# Substitutions in a nanobody against a Nocardioides N-acetyltransferase

A phenylalanine on a β-strand marked this site on an N-acetyltransferase from Nocardioides. With a valine and a leucine it formed a small hydrophobic patch among histidines and charged side chains.

Target sequence: MDVTVQENAAAHRYEAVDETGAVAGFVEFVDHRGTRLLFHTEVDDAYEGQGVGGALARQVLDQALAAGLDVRVTCPFLTSWIGRHPEYADKVTLG

Starting nanobody: QVQLQESGGGLVQPGGSLRLSCAASGTDIEYEPLGWYRQAPGKERELVASIFEDDGTNYAESVEGRFTISRDNVKNTLYLQMNSLKPEDTAMYYCRDLDTLSWGQGTQVTVSS

Predicted structure:
């Protein structure tokens, strides 16, 4: 499944949006002084098993890092995903 | 288990003030990032204010300068001081622990002339 991650500033979350514009999943964040804490991830049950979680994780981390943010991760999904994708481990703070 | 209980909501005139409280049990909020959210009728729940464990704060643009988030680690209680209230601040207000993801049950704030 192809999703594009967009930042929803009003909702303070990144949203994985499918080809129809539906939100398939999201990562919630809060900010302080250039640090973005990624604390909660959900993937809609209707989209499970379609690669949405991995696409969400990669695009969120890429976008936050490209924006020059200090990325802090406490959500279990992203923590586990980063454990399987070590190219991100040196670029974020876990915990 | 973590429990959060909001209080302090009510009916207030435009320009008035309220202080919301969120009493926590089952965790020490001193070490937690925390937030206040609100949900107006027919709208999505939105983040209003957040506070990091180092007391760094952030506010939604619509409330900047009018609302103040704070906490009392001795009482294990999170606060939202709301000044210069407007009709558009009418909503159910919820506190949330951003580490445990626990929500409170909410307290209603109604701003009406």

All structures and binding outcomes here were computed predictions, and none was measured. Residues are numbered sequentially along each chain, without an antibody scheme.

The phenylalanine was target F39, and its companions were V30 and L37. In the starting model, binder L98 and L101 lay against F39, binder S50, F52 and L98 met V30, and binder P33 met L37. Binder R96 and E53 made salt bridges with target E28 and R72, respectively. Each candidate was built on the best design so far, called the template, and compared with it.

## P33V + L98F

The thing to know about P33V + L98F is that it strengthened the predicted interaction. In CDR1, V33 rested on target L37 as the proline had, and in CDR3, F98 kept the leucine's contacts with target V30 and F39. Binder R96 also reached target F39, while binder S50 eased off target V30. Both substitutions entered the template, their separate effects unresolved.

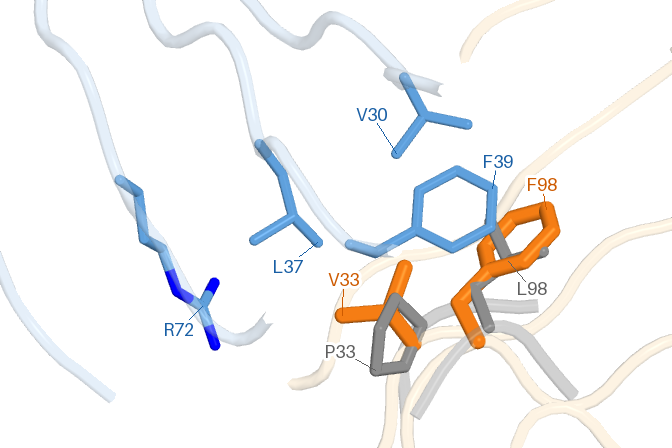
P33V + L98F near target V30, L37, F39 and R72, with old side chains gray, new ones orange and target residues blue. The close-ups each come from a single predicted structure, whose polar contacts are dashed; the description keeps to bonds found in a majority of the models.

## F98L

The computed effect of F98L on binding, judged against the template, was an improvement. The restored leucine touched the same target residues, V30 and F39, so the larger ring had apparently added nothing useful. This new template differed from the start only by P33V, which isolated the valine as beneficial.

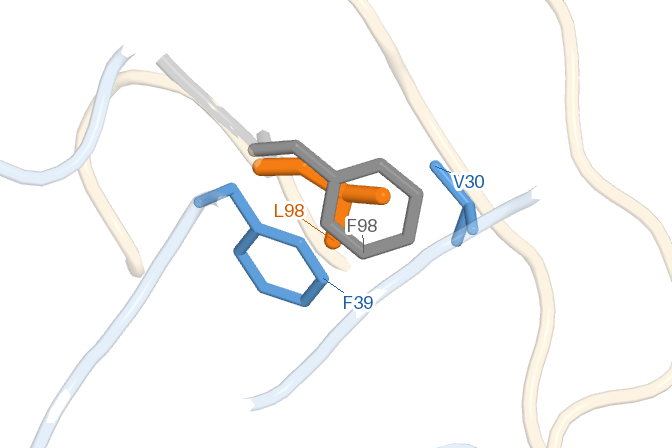
F98L beside target V30 and F39.

## D28V + G56V

Applied to this binder, D28V + G56V was predicted to be detrimental. Binder position 28, in CDR1, had no lasting contact before or after. In CDR2, V56 lay against target H32 and R33, where glycine had only grazed H32. Binder D54 gained a hydrogen bond to that histidine, but framework E44 came close to target E15, a possible source of repulsion. Neither substitution was kept.

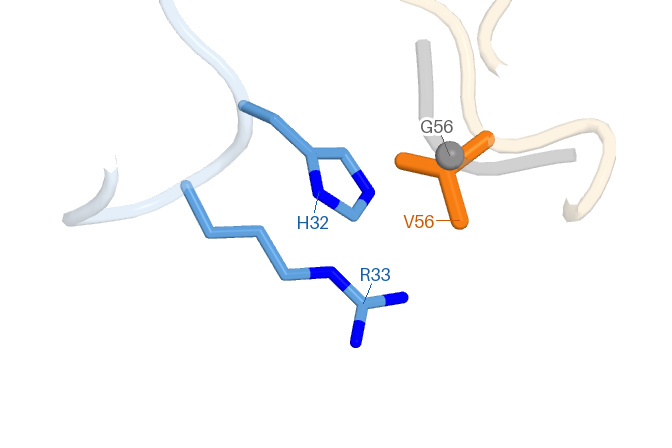
G56V beside target H32 and R33.

## E30A + D55G

By the model's reckoning, the E30A + D55G candidate bound about as well as the template. Neither position, in CDR1 and CDR2 respectively, engaged the target with either side chain, which would explain why losing both carboxylates mattered little. The template stayed as it was.

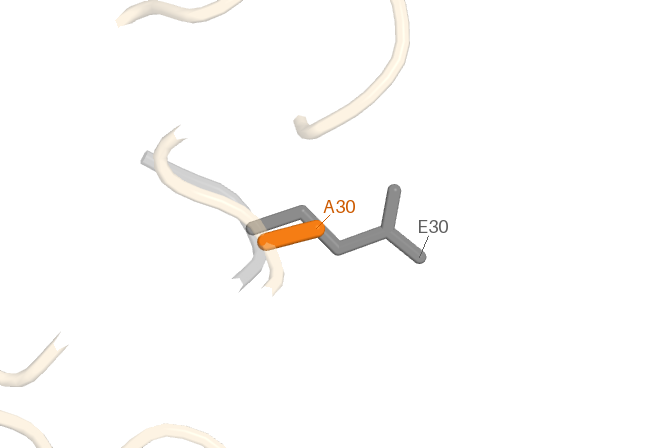
E30A, with no target residue near enough to draw.

## S50G + D54T

The main point about S50G + D54T is that it greatly weakened the predicted interaction. In CDR2, S50 had touched target V30 and D54 had brushed target H32, but now the nanobody could not be placed reliably. Glycine may have loosened the base of the loop, though the threonine could also have been responsible. The pair was dropped.

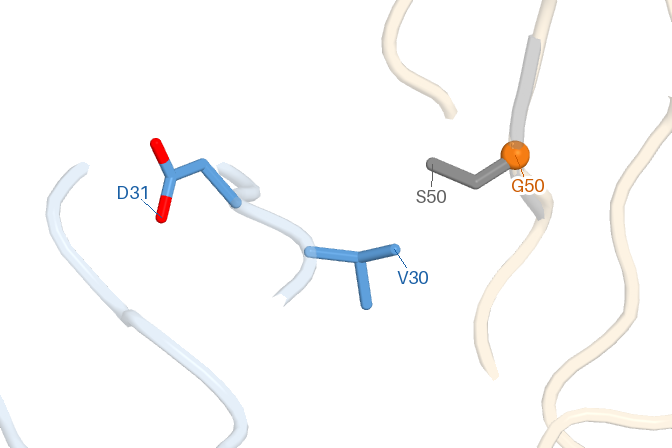
S50G in an overlay with target V30 and D31.

## F52R + L98V

Against the template, the effect of F52R + L98V was a large reduction in predicted binding. F52 in CDR2 had spanned target V30, D31, H32 and L37, while binder L98 had covered target V30 and F39. No dependable binding mode remained, plausibly because one hydrophobic contact was given a charge and the other shortened. The template was retained.

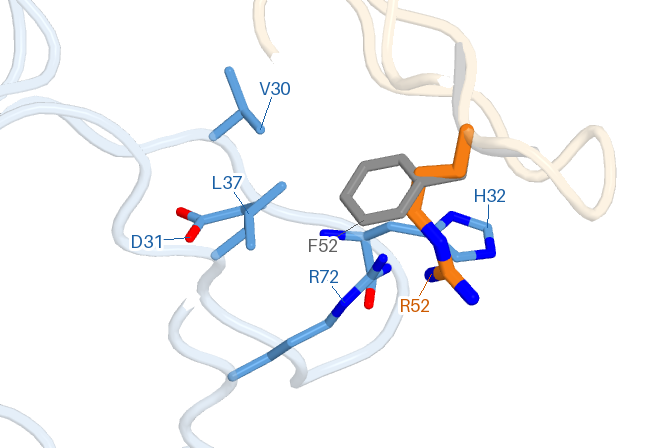
F52R in an overlay with target V30, D31, H32, L37 and R72.

## R96G + L101R

In this binder, R96G + L101R was predicted to be highly detrimental. Glycine removed the CDR3 salt bridge to target E28. Binder R101 replaced the leucine's packing against target F39 and H40 with hydrogen bonds to H40 and the F39 backbone, and touched target P76. The nanobody shifted, and its F52 lost target D31 and L37. New polar contacts, including a bridge from binder E44 to target R13, apparently did not compensate, and the pair was discarded.

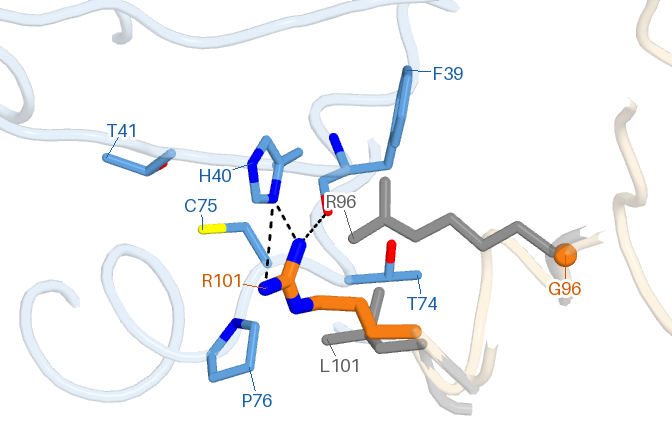
R96G + L101R in an overlay with target F39, H40, T41 and P76.

## Y31P + G56V

The model rated Y31P + G56V a stronger binder than the template. Binder V56 again turned a glancing contact into packing against target H32 and R33. Binder position 31 held no steady contact as either residue, but its neighbour E32 took over from E53 in bridging to target R72, perhaps because proline reshaped CDR1. Framework Y37 gained packing and a hydrogen bond with target E28, while binder V33 and L98 drew back from target L37 and V30, respectively.

Both substitutions were carried forward. Since G56V had fared worse alongside D28V, its partner evidently mattered, and the valine alone could not be credited.

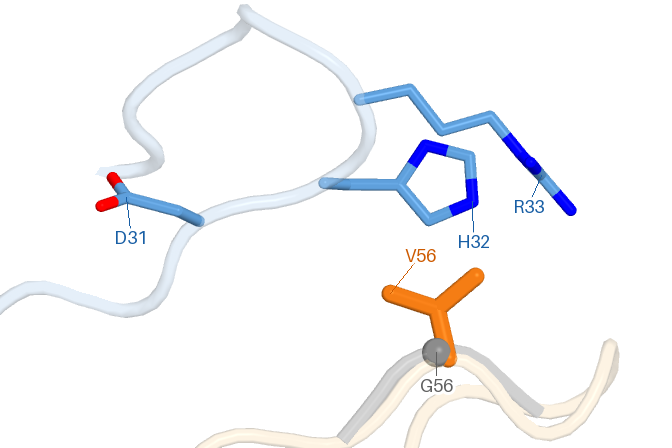
G56V in an overlay with target D31, H32 and R33.

## N58S

The thing to know about N58S is that it weakened the modelled interaction. This CDR2 asparagine had packed against target H12 and V30 and hydrogen-bonded to H12 and the D31 backbone. Serine, probably too short to span those partners, kept none of this, and binder Y37 also lost target E28. The asparagine stayed.

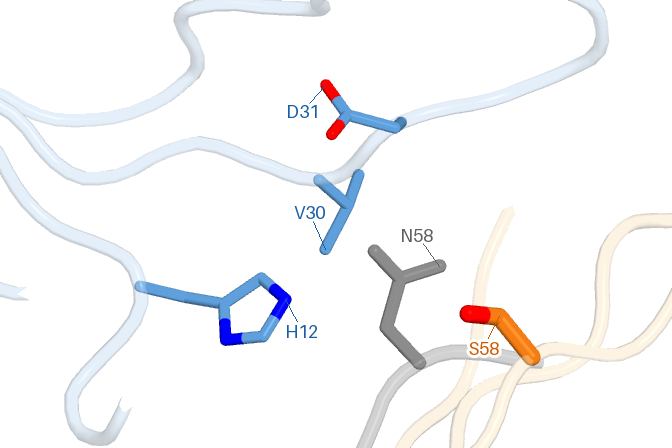
N58S beside target H12, V30 and D31.

## D55G + D99I

The effect of D55G + D99I on predicted binding was an improvement over the template. Binder position 55 remained out of contact, while I99 in CDR3 skimmed target L37, R72 and T74, which the aspartate had not engaged. Binder L47 and L101 lost their packing against target H12 and H40, respectively. The earlier neutral result with D55G hinted that D99I mattered more, but such light contacts hardly explained the gain. Both joined the template.

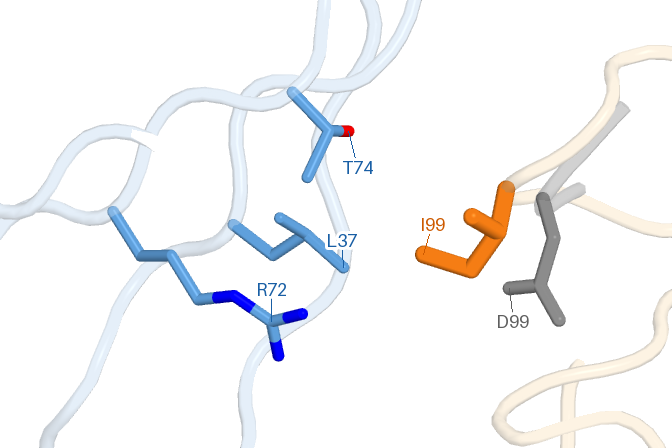
D99I beside target L37, R72 and T74.

## F52Y + N58E

Applied to this template, F52Y + N58E was predicted to harm binding severely. The nanobody docked differently: Y52 left the target V30 region for H12, E28 and F39, and E58 traded the asparagine's hydrogen bonds for a salt bridge with target R13. Glutamate lacks the amide's hydrogen-bond donor, a possible cause, though the tyrosine hydroxyl may also have contributed. Neither was adopted.

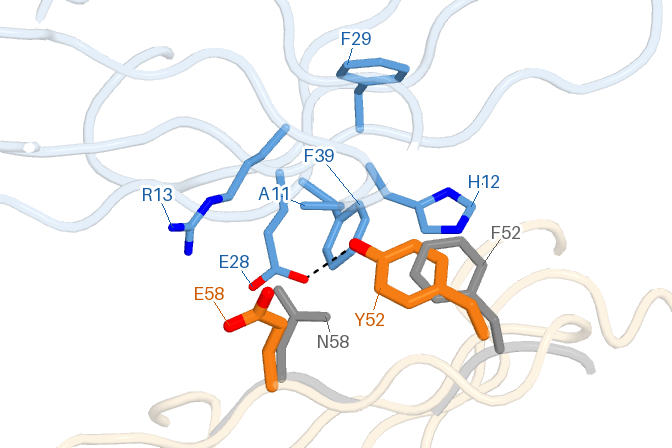
F52Y + N58E in an overlay with target H12, R13, E28 and F39.

## V33F + I99V

By the model's reckoning, V33F + I99V made a much weaker binder. Binder F33 pressed against target V30, L37 and F39, where valine had only brushed the first two, and binder V99 lost the isoleucine's light contacts. Binder F52 and N58 both stopped packing against target D31, suggesting that the new ring nudged CDR2 aside. The template stood.

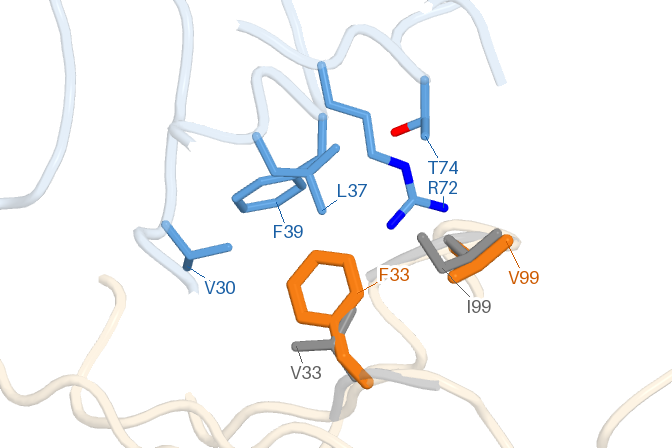
V33F + I99V beside target V30, L37, F39, R72 and T74.

## S50P

What mattered about S50P was that it weakened the predicted interaction. Proline sat more firmly on target V30 than serine had, but binder Y37, F52 and N58 lost packing against target E28, L37 and H12, respectively. Its rigid ring and missing backbone NH may have distorted the start of CDR2. Serine was kept.

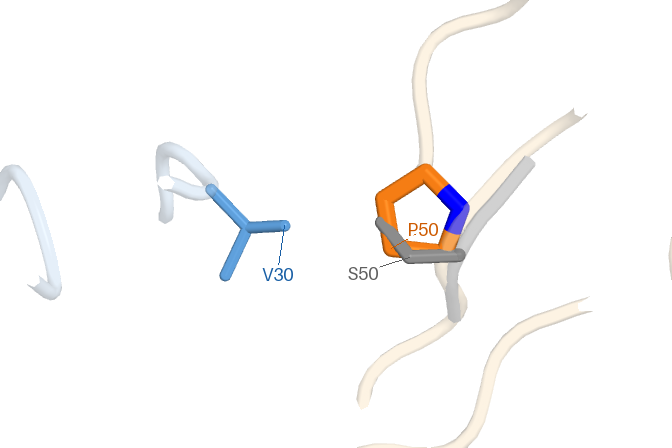
S50P beside target V30.

## V56D

Judged against the template, the computed effect of V56D on binding was neutral. Aspartate preserved the valine's packing against target H32 and R33 and added a hydrogen bond to the R33 backbone. The cost of partly desolvating a carboxylate may have offset that bond. Valine remained in the template.

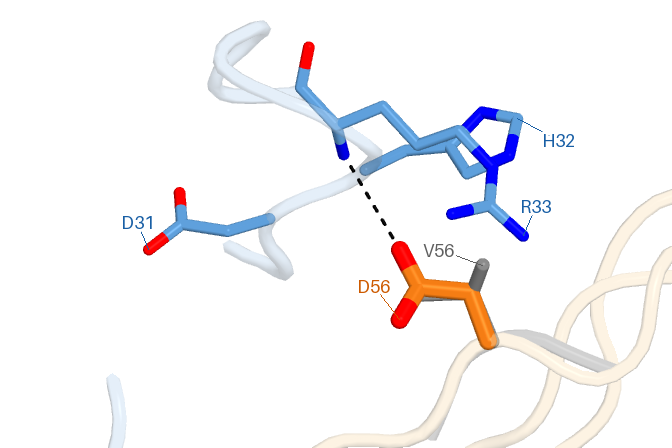
V56D beside target D31, H32 and R33.

## I99Y + L101I

For this binder, I99Y + L101I was predicted to be detrimental. In CDR3, Y99 made fuller contact than isoleucine with target L37 and T74 and hydrogen-bonded to R72, while binder I101 lost the leucine's light touch on target F39, H40 and P76. The contacts did not reveal which substitution was costly, and both were set aside.

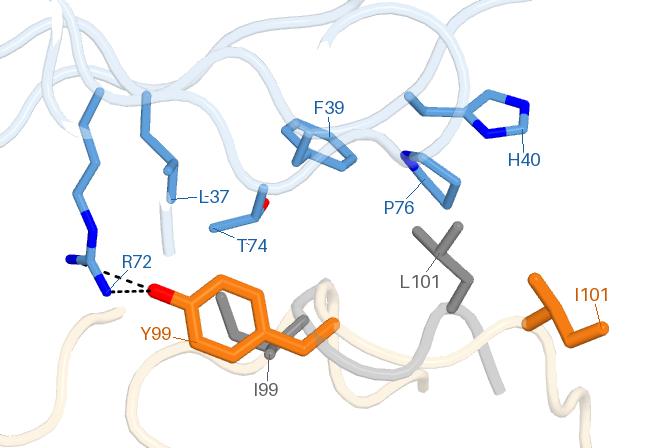
I99Y + L101I beside target L37, F39, H40, R72, T74 and P76.

## S50V + D54L

The model judged S50V + D54L a far weaker binder than the template. Binder D54 had packed against and hydrogen-bonded to target H32, besides forming a salt bridge with R33. Leucine, incapable of either polar interaction, made no lasting contact. The nanobody reoriented, with position 50 moving from the edge of target V30 onto F39. Lost polar contacts or added bulk could each have caused this, and the pair was dropped.

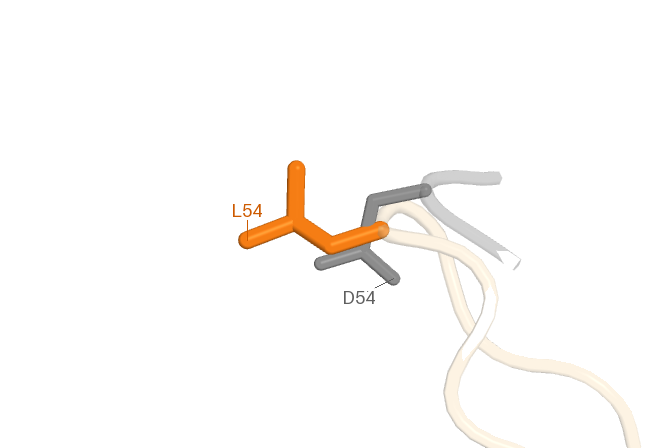
D54L in an overlay, with no target residue near enough to draw.

## L98E + I99Y

The thing to know about L98E + I99Y is that it sharply weakened the modelled interaction. Binder E98 still met target F39, but in another binding orientation, with Y99 against target H32 instead of near L37, R72 and T74. Burying a carboxylate on the hydrophobic patch was a likely penalty, although it was not tested alone. The template was unchanged.

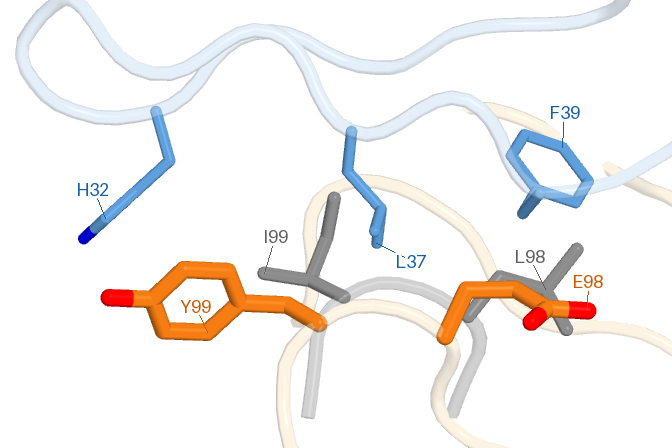
L98E + I99Y in an overlay with target H32, L37 and F39.

## F52Q

The effect of F52Q, relative to the template, was a large reduction in predicted binding. The ring had covered target V30, D31, H32 and L37, whereas glutamine, in a rearranged complex, touched target H12 and V30 and hydrogen-bonded to the F29 backbone. This single substitution suggested that the nonpolar ring helped set the binding orientation. Phenylalanine was retained.

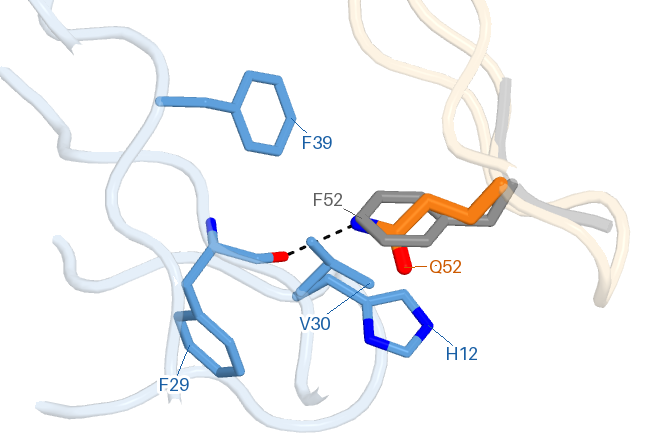
F52Q in an overlay with target H12, F29, V30 and F39.

## Y31P + P33V + D55G + G56V + D99I

The best design carried these five substitutions and was predicted to bind far better than the start, with a confidently modelled interface.

Final nanobody: QVQLQESGGGLVQPGGSLRLSCAASGTDIEPEVLGWYRQAPGKERELVASIFEDGVTNYAESVEGRFTISRDNVKNTLYLQMNSLKPEDTAMYYCRDLITLSWGQGTQVTVSS

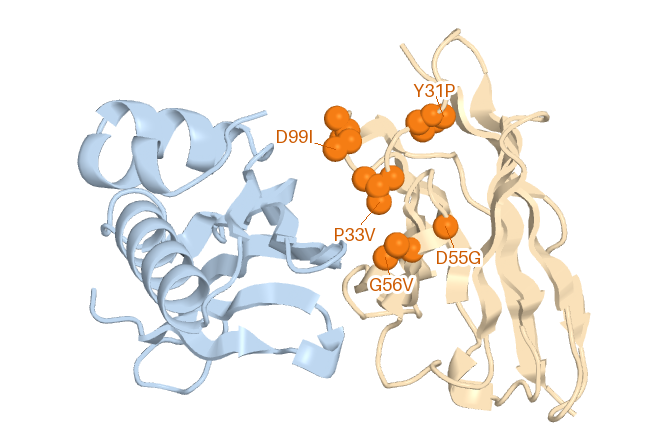
The whole final complex, with the target pale blue, the binder pale orange and side chains that differ from the start as orange spheres.

The predictions favored a binder that covered target V30, L37 and F39 with well-fitted nonpolar side chains: phenylalanine at 52, leucine at 98 and a compact valine at 33. Around this centre they favored polar partners, most clearly binder N58 for target H12 and the D31 backbone. The final model also paired binder D54 with target H32 and R33, binder R96 and Y37 with target E28, and binder E32 and E44 with target R72 and R13, respectively, though none of these was tested singly. Binder position 56 accepted valine or aspartate.

The predictions argued against a polar replacement for binder F52, serine at 58, proline at 50 and phenylalanine at 98. Paired substitutions also cast doubt on bulk at 33, tyrosine at 99, charge at 98 and removal of D54 or R96. Extra contact on the hydrophobic patch was not favored when it came at the expense of the packing made by binder F52 and N58.